Mutating a minibinder against a DUF2170 family protein

The target is a DUF2170 family protein from Corallincola.

Target sequence: MSWTTQTLLDAMYELDAITSGEVTVSLVGDCLAATMHEQGDLPVVISISEDQMLMESVLFPVAVVKDKVALNDEFLRNHKYLPLSTVAIETINGEDHYVLFGALSATSTIENVMLELTSLADNVLTVAEACEDQIARHPAAE

Starting binder sequence: MESWYKEARVSLDEDFAYVNSVEVVSDEDEVREYVTFTILEIDEDGNEEVLAEYDGSRILREKN

Folding the sequences together gives this model.
């Protein structure tokens, strides 16, 4: 019994987090777009394949990082301490970006889906705060 | 065609901020994500100037 984005949306609309306005979700094609209002209106995109649900939030381009070699080493050493989230680099239109994502079974309970979504959003805030000093203020200093 | 847009702003310090924006667009061929990262300089009067902007897009789903 695997979720589709429509069946997941329907189930999410019954949850207190959505009815209270802590999270809003919308269907766009066969993807879900979530706004995490308690985490600074963070956008999260959710997609479902046959077996996997993927939740992803884009952090920032690699190009704005002062010392990407050091940051990459730190991420590889430490990302397992971000509960239920993984740091990766993804090429978006030829530009590398850091992303944070979570991958679940498409058969996960609604409770586990919401735990993953909330954990991802909290971890994005943690990572963003930890990385503030790494973001170049004047891009020419890259 | 369906679309969704959201942006989030983070202050780096009193003189600088960045804005992440995400747009997801679904048309007959694909669902595509557009991302923008903008670095702003904020002067003492609160006026904002764009110092840099990075754009990208990727296909999230191809429709057959």
């Amino acid at each position: 019994m695997s979720w589709t984005t429509q069946t997941l949306l329907d189930a999410m609309y019954e949850l207190d987090a959505i009815t209270s306005g802590e999270v809003t979700v919308s269907l766009v094609g066969d993807c879900l777009a979530a706004t995490m209002h308690e985490q600074g209106d963070l956008p999260v995109v959710i997609s479902i394949s046959e077996d996997q649900m993927l939740m992803e939030s884009v952090l920032f381009p690699v190009a704005v990082v002062k010392d990407k070699v050091a940051l990459n080493d730190e991420f590889l050493r430490n990302h397992k301490y971000l509960p239920l989230s993984t740091v990766a680099i993804e090429t978006i239109n030829g530009e590398d970006h850091y992303v944070l994502f979570g991958a679940l079974s498409a058969t996960s309970t609604i409770e586990n889906v919401m735990l993953e979504l909330t954990s991802l959003a909290d971890n994005v805030l943690t990572v963003a705060e930890a990385c503030e000093d790494q973001i170049a203020r004047h891009p020419a200093a890259e | 065609m369906e679309s969704w847009y959201k942006e989030a702003r983070v202050s780096l310090d009193e003189d600088f901020a960045y804005v992440n924006s995400v747009e997801v667009v679904s048309d007959e061929d694909e669902v595509r994500e557009y991302v923008t990262f903008t670095i702003l300089e904020i002067d003492e009067d609160g006026n904002e100037e764009v110092l840099a902007e990075y754009d990208g897009s990727r296909i999230l789903r191809e429709k057959n």

Every structure and every change in binding described here is a prediction, not a measurement.

Design 1. We begin with p.Thr38Lys, in the binder's third strand, where the threonine has no steady contact with the target. The variant is predicted to bind more avidly than the running best, here the starting binder. The lysine makes no steady contact either, so the interface does not explain the gain. We carry Lys38 forward.

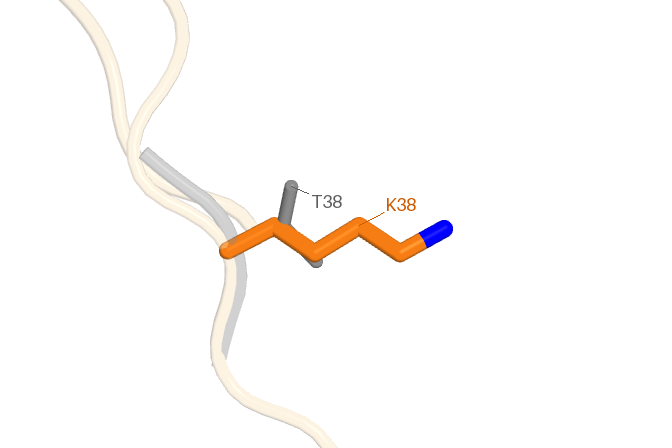
The p.Thr38Lys site, with no target residue near enough to draw; close-ups show the old side chain in gray, the new in orange and target residues in blue. In every panel, a dashed line is a polar contact in that particular model; a bond that most other predictions lack is treated as absent in the text.

Design 2. Next door, p.Phe37Gln replaces a ring that rests on the target's Phe60, Pro61 and Val64. The mutation is predicted to be strongly unfavorable for binding. No reliable complex emerges, so we have no new contacts to inspect. A polar amide is probably a poor substitute on this hydrophobic patch, and Phe37 stays.

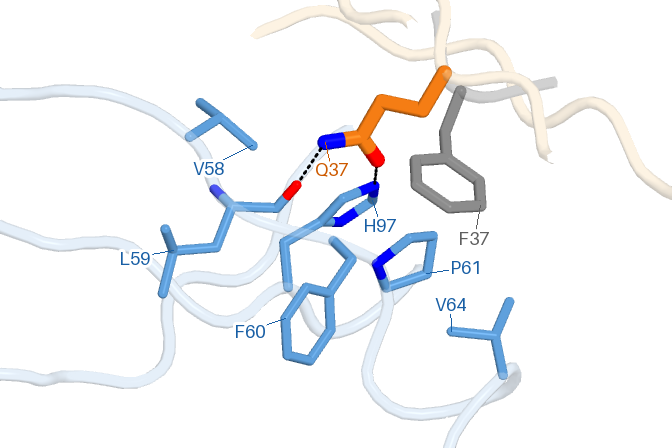
Binder mutation p.Phe37Gln, with target residues including Phe60, Pro61 and Val64.

Design 3. In the first strand, p.Lys6Ser shortens a side chain that lies against the target's Thr35, Asp41 and Pro43. Modelled in complex, the variant seems a stronger binder. Serine hydrogen-bonds to Thr35 and the backbone of Asp41 while still touching Pro43, and the binder's Ala8 now reaches the target's Leu42. A small hydroxyl side chain may let the strand settle closer. We keep Ser6.

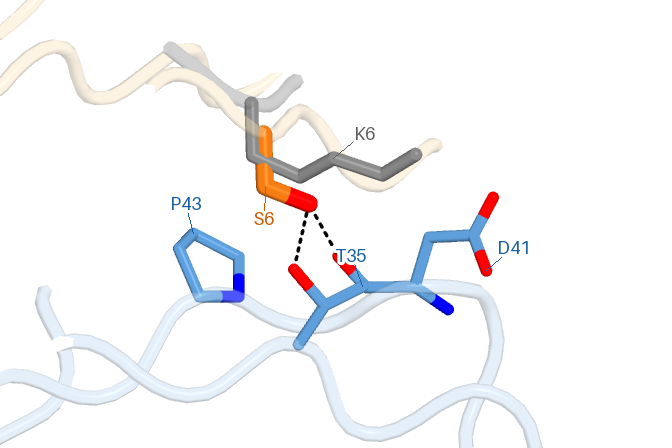
Binder mutation p.Lys6Ser, with the target's Thr35, Asp41 and Pro43.

Design 4. Now take p.Gly56Asp, in the fourth strand, where glycine only grazes the target's Ile92 and Asn93. With this mutation, predicted affinity rises. Aspartate packs against both, reaches the target's Glu95 and His97, and hydrogen-bonds to that histidine. Contacts elsewhere shift, with some gained and some lost. Filling empty space with a hydrogen-bond acceptor plausibly outweighs having another acid nearby. Asp56 joins the running best.

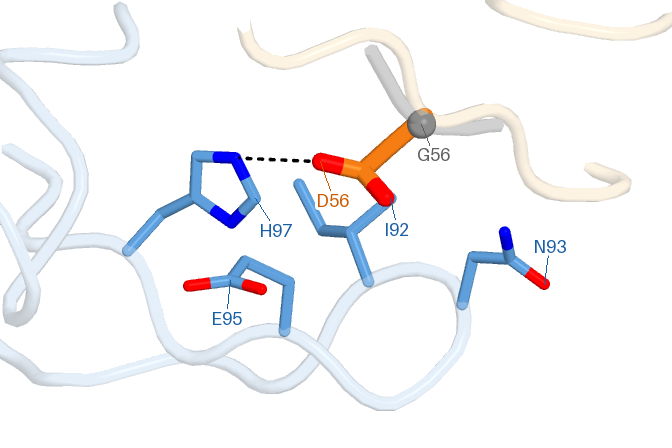
Binder mutation p.Gly56Asp, with the target's Ile92, Asn93, Glu95 and His97.

Design 5. We return to p.Phe37Gln, now with Ser6 and Asp56 in the binder, and the ring still on the target's Phe60, Pro61 and Val64. The computed verdict is that it destabilizes binding. This time there is a complex to examine. Glutamine touches Phe60 and Pro61 and hydrogen-bonds to the target's His97 and Leu59 backbone, but loses Val64. Those bonds apparently cannot repay the lost hydrophobic burial, so we retain phenylalanine.

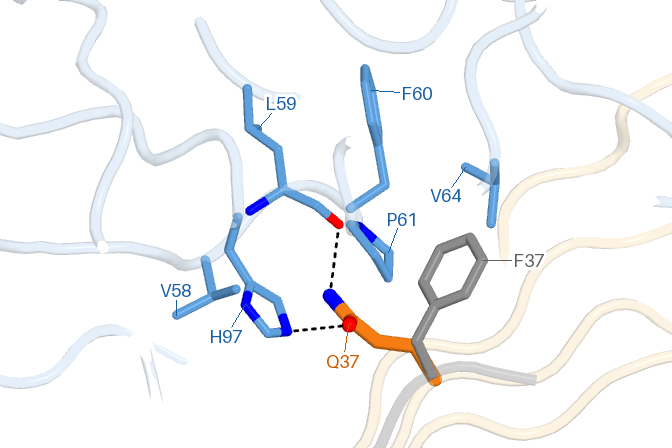
Binder mutation p.Phe37Gln, with target residues including Leu59, Phe60, Pro61, Val64 and His97.

Design 6. With p.Ala52Glu, we change a fourth-strand methyl group that sits against the target's Pro139. Predicted binding is steady. Glutamate only brushes the target's Val64, His138 and Pro139 and forms no salt bridge, which suggests that the alanine contact matters little. We stay with Ala52.

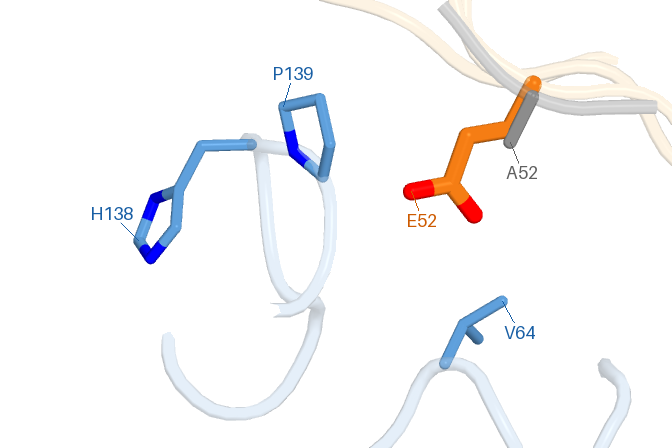
Binder mutation p.Ala52Glu, with the target's Val64, His138 and Pro139.

Design 7. The mutation p.Glu33Gln removes a third-strand charge that scarcely meets the target's Val45. The variant is likely to bind about as well as the running best. Glutamine skims the target's Val45 and Val58, probably too lightly for the charge to matter. Glu33 remains.

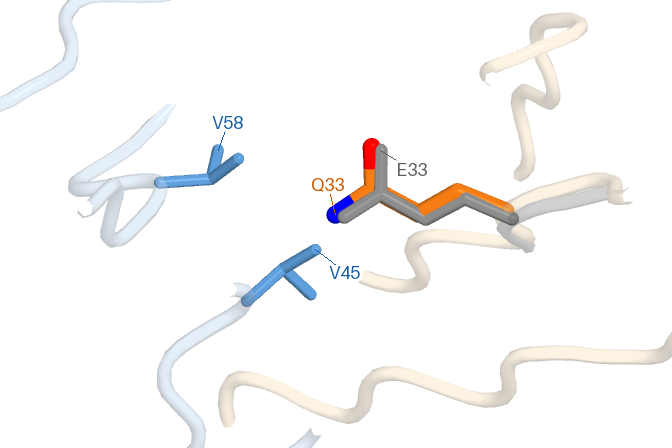
Binder mutation p.Glu33Gln, with the target's Val45 and Val58.

Design 8. In the second strand, p.Tyr18Leu replaces a ring that leans on the target's Ile135. The mutation is predicted to be unfavorable for binding. Leucine still touches Ile135, but the binder's Val10 loses the target's Ala128, and its Leu12 loses Ile135. The larger ring may therefore support the packing around it. We hold on to Tyr18.

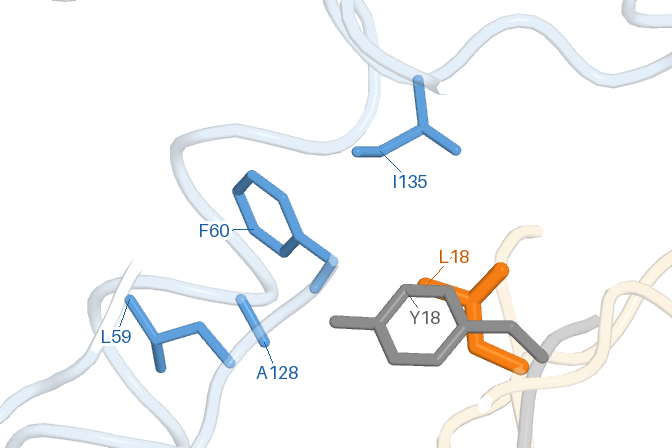
Binder mutation p.Tyr18Leu, with the target's Leu59, Phe60, Ala128 and Ile135.

Design 9. Near the start of the first strand, p.Ser3Phe enlarges a residue in glancing contact with the target's Val28. In the modelled complex, the variant seems no different as a binder. The ring also just grazes Val28, so it presumably finds little surface to bury. We leave it behind.

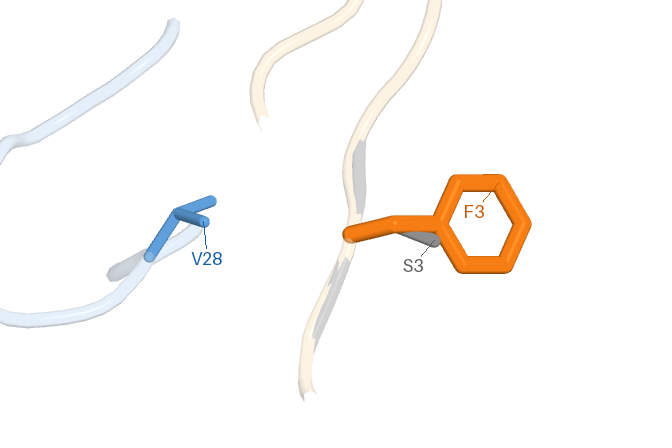
Binder mutation p.Ser3Phe, with the target's Val28.

Design 10. Here we combine p.Ser3Met, p.Phe16His, p.Val35Ile and p.Arg61Ser. Beforehand, Ser3 brushes the target's Val28, Phe16 lies on its Arg137, Val35 meets its Ile92, and Arg61 forms a salt bridge with its Asp30. Through this combination, predicted affinity rises. Met3 and His16 keep their predecessors' contacts, Ile35 spans the target's Val58, Ile92 and His97, and Ser61 trades the salt bridge for a hydrogen bond to Asp30. The binder's Asp56 also gains a hydrogen bond to the target's Asn93. Fuller packing by isoleucine is a plausible contributor, but we cannot credit any single mutation. All four go forward.

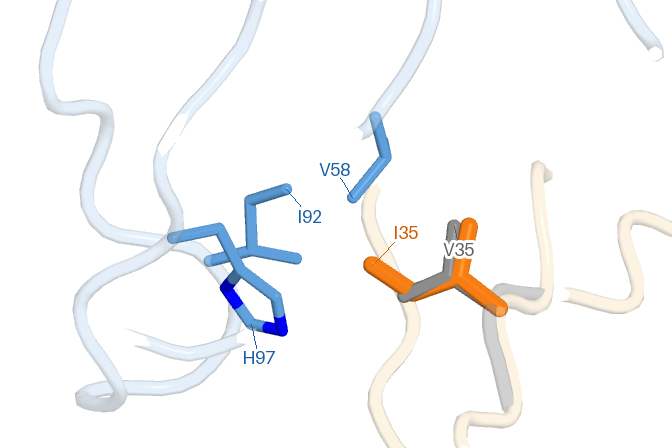
Binder mutation p.Val35Ile, with the target's Val58, Ile92 and His97.

Design 11. In the fourth strand, p.Arg58Lys alters a residue that forms salt bridges with the target's Glu56 and Glu90 and packs against its Ile92. The computed verdict is neutral for binding. Lysine preserves all these contacts, suggesting that either long, positive side chain serves. Arg58 stays.

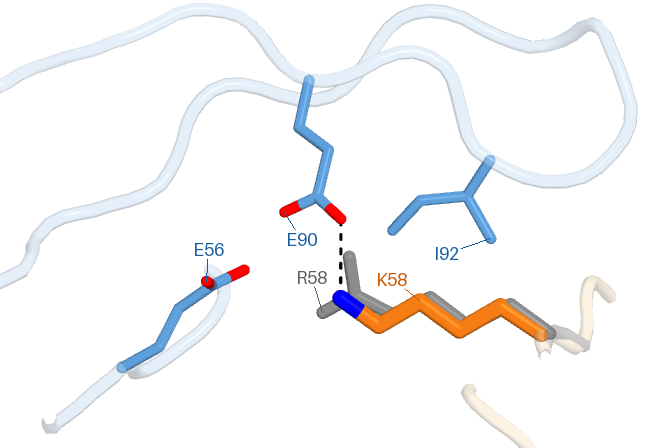
Binder mutation p.Arg58Lys, with the target's Glu56, Glu90 and Ile92.

Design 12. Now we make p.Arg9Thr, p.Leu12Glu, p.Val22Met and p.Phe37Leu together. Arg9 skims the target's Gly40, while Leu12 lies against its Glu132, Ile135 and Arg137. Val22 meets the target's Pro43, and Phe37 covers its Phe60, Pro61 and Val64. Predicted binding worsens sharply. Thr9 remains peripheral and Met22 extends to the target's Val44 and Val45, but Glu12 only grazes Glu132, and Leu37 hardly reaches Phe60 and Pro61. Lost hydrophobic packing at binder positions 12 and 37 is a likely cause, though neither mutation is isolated. We keep none of them.

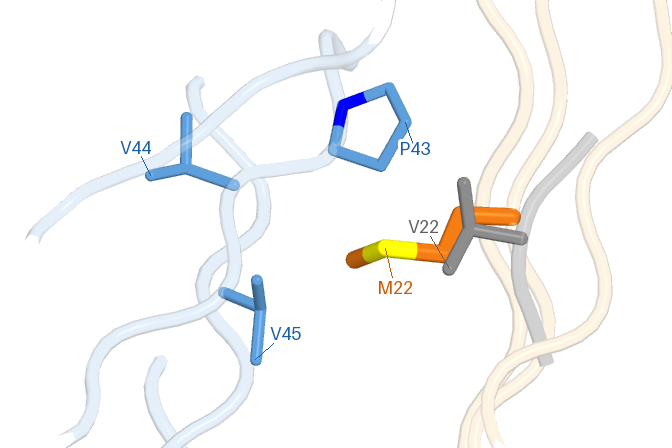
Binder mutation p.Val22Met, with the target's Pro43, Val44 and Val45.

Design 13. The mutation p.Glu53Met changes a fourth-strand residue that barely reaches the target's Glu142. The variant is expected to bind about as well as the running best. Methionine finds no lasting contact, so this position probably lies outside the useful interface. Glu53 remains.

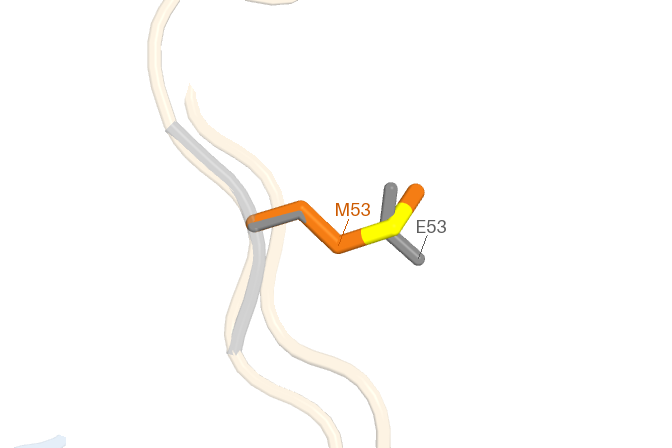
Binder mutation p.Glu53Met, with no target residue near enough to draw.

Design 14. In the binder's tail, p.Lys63Leu replaces a lysine with no consistent target contact. The mutation is predicted to be neutral for binding. Leucine settles against the target's Asp30, and the binder's Val31 picks up the target's Val28 and Gly29. These contacts at the rim apparently add little, and we keep Lys63.

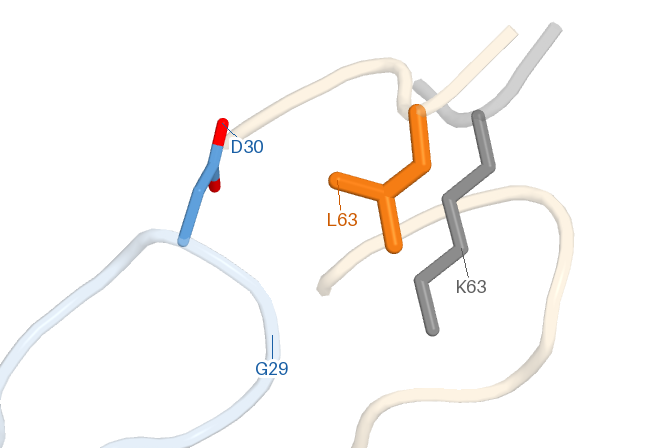
Binder mutation p.Lys63Leu, with the target's Gly29 and Asp30.

Design 15. Next come p.Asn20Phe, p.Ile39His, p.Arg58Lys and p.Ser61Arg. Asn20 hydrogen-bonds to the target backbone at Val58 and Leu59, and Ile39 packs against the target's Val64, Arg137 and Pro139. Arg58 pairs with the target's Glu56 and Glu90, and Ser61 bonds to its Asp30. As modelled, the variant seems a much weaker binder. Phe20 exchanges the hydrogen bonds for packing on the target's Leu59 and Ala128, and His39 shifts to its Glu132 and Ile135. Lys58 keeps its salt bridges, and Arg61 restores the one to Asp30. Since Lys58 is tolerated alone and Arg61 belongs to earlier running bests, suspicion falls on positions 20 and 39, which we cannot separate. The set is dropped.

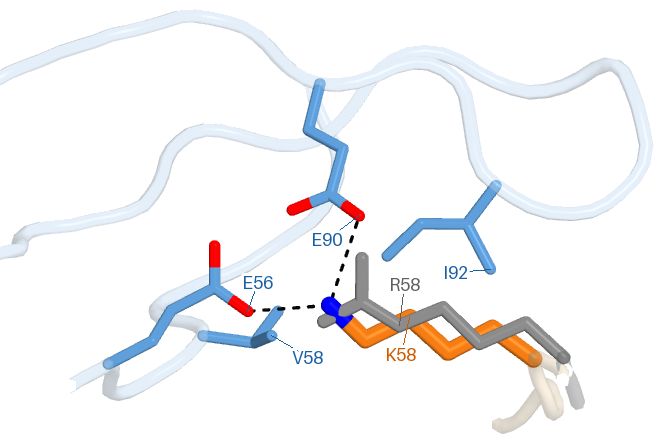
Binder mutation p.Arg58Lys, with the target's Glu56, Val58, Glu90 and Ile92.

Design 16. Consider p.Asp13Glu, p.Val31Met, p.Ile39Tyr and p.Tyr54Phe. Asp13 forms a salt bridge with the target's Arg137, and Val31 touches its Cys31. Ile39 sits on the target's Val64, Arg137 and Pro139, and Tyr54 on its Pro61, Ala63, Val64 and Glu95. With these mutations, predicted affinity falls steeply. The complex is too uncertain to give new contacts. Tyrosine might crowd the space that isoleucine fills, but any of the four could be responsible, and none is kept.

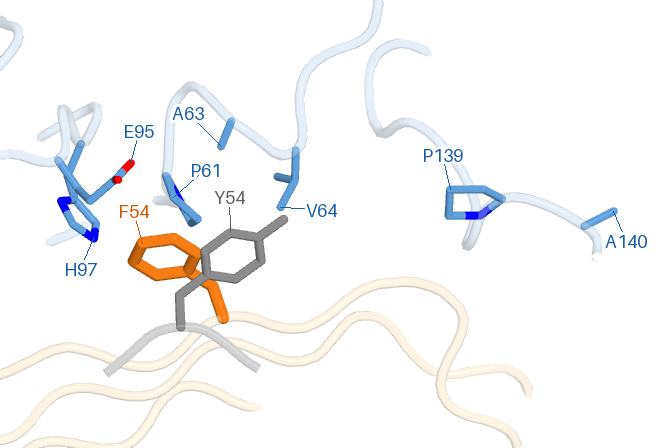
Binder mutation p.Tyr54Phe, with target residues including Pro61, Ala63, Val64 and Glu95.

Design 17. In the second strand, p.Asn20Thr removes the amide that bonds to the target backbone at Val58 and Leu59. The computed verdict is neutral for binding. Threonine only brushes those residues, so the hydrogen bonds seem dispensable, at least with a small polar replacement. Asn20 stays.

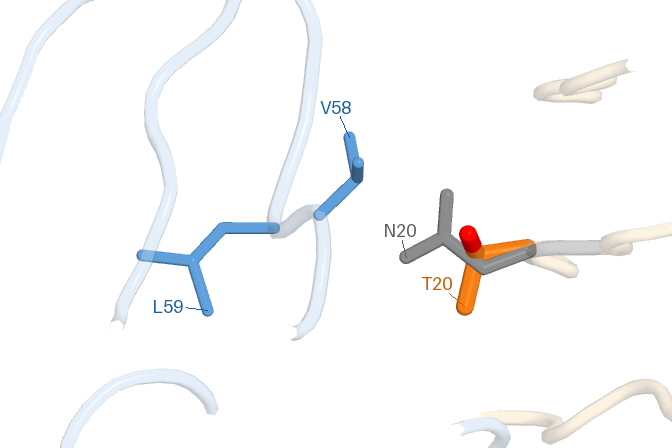
Binder mutation p.Asn20Thr, with the target's Val58 and Leu59.

The overall best is design 10, which carries p.Ser3Met, p.Lys6Ser, p.Phe16His, p.Val35Ile, p.Thr38Lys, p.Gly56Asp and p.Arg61Ser. It is predicted to bind far better than the starting binder, with a confidently modelled interface.

Final binder sequence: MEMWYSEARVSLDEDHAYVNSVEVVSDEDEVREYITFKILEIDEDGNEEVLAEYDDSRILSEKN

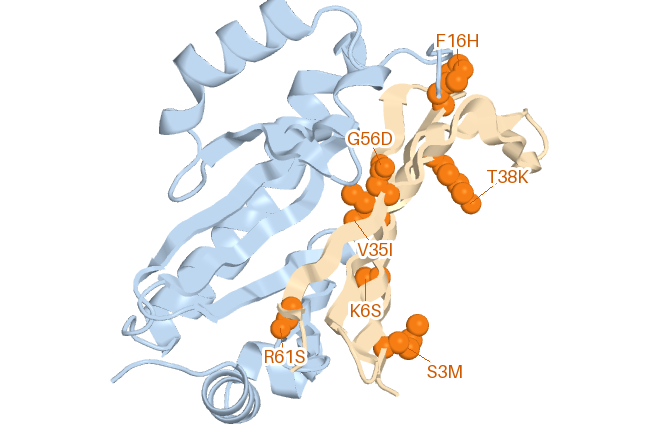
The whole final complex, with the target in pale blue, the binder in pale orange and side chains that differ from the start as orange spheres.

So what does this target want? The predictions favor aromatic side chains at the binder's Phe37, over the target's Phe60, Pro61 and Val64, and at Tyr18, against its Ile135. They favor a small hydroxyl at binder position 6, near the target's Thr35 and Asp41, and aspartate at 56, beside its His97. Either arginine or lysine at binder position 58 suits the target's Glu56 and Glu90. Aliphatic packing by the binder's Leu12, Ile35 and Ile39 also looks useful, though that evidence comes only from combined mutations.

The predictions argue against glutamine at binder position 37, leucine at 18 and, less certainly, an acid at 12 or a ring at 20 or 39. The single mutations tried at peripheral positions 3, 33, 52, 53 and 63 offer no predicted gain. Above all, they favor preserving the central hydrophobic packing and fitting short polar side chains around it.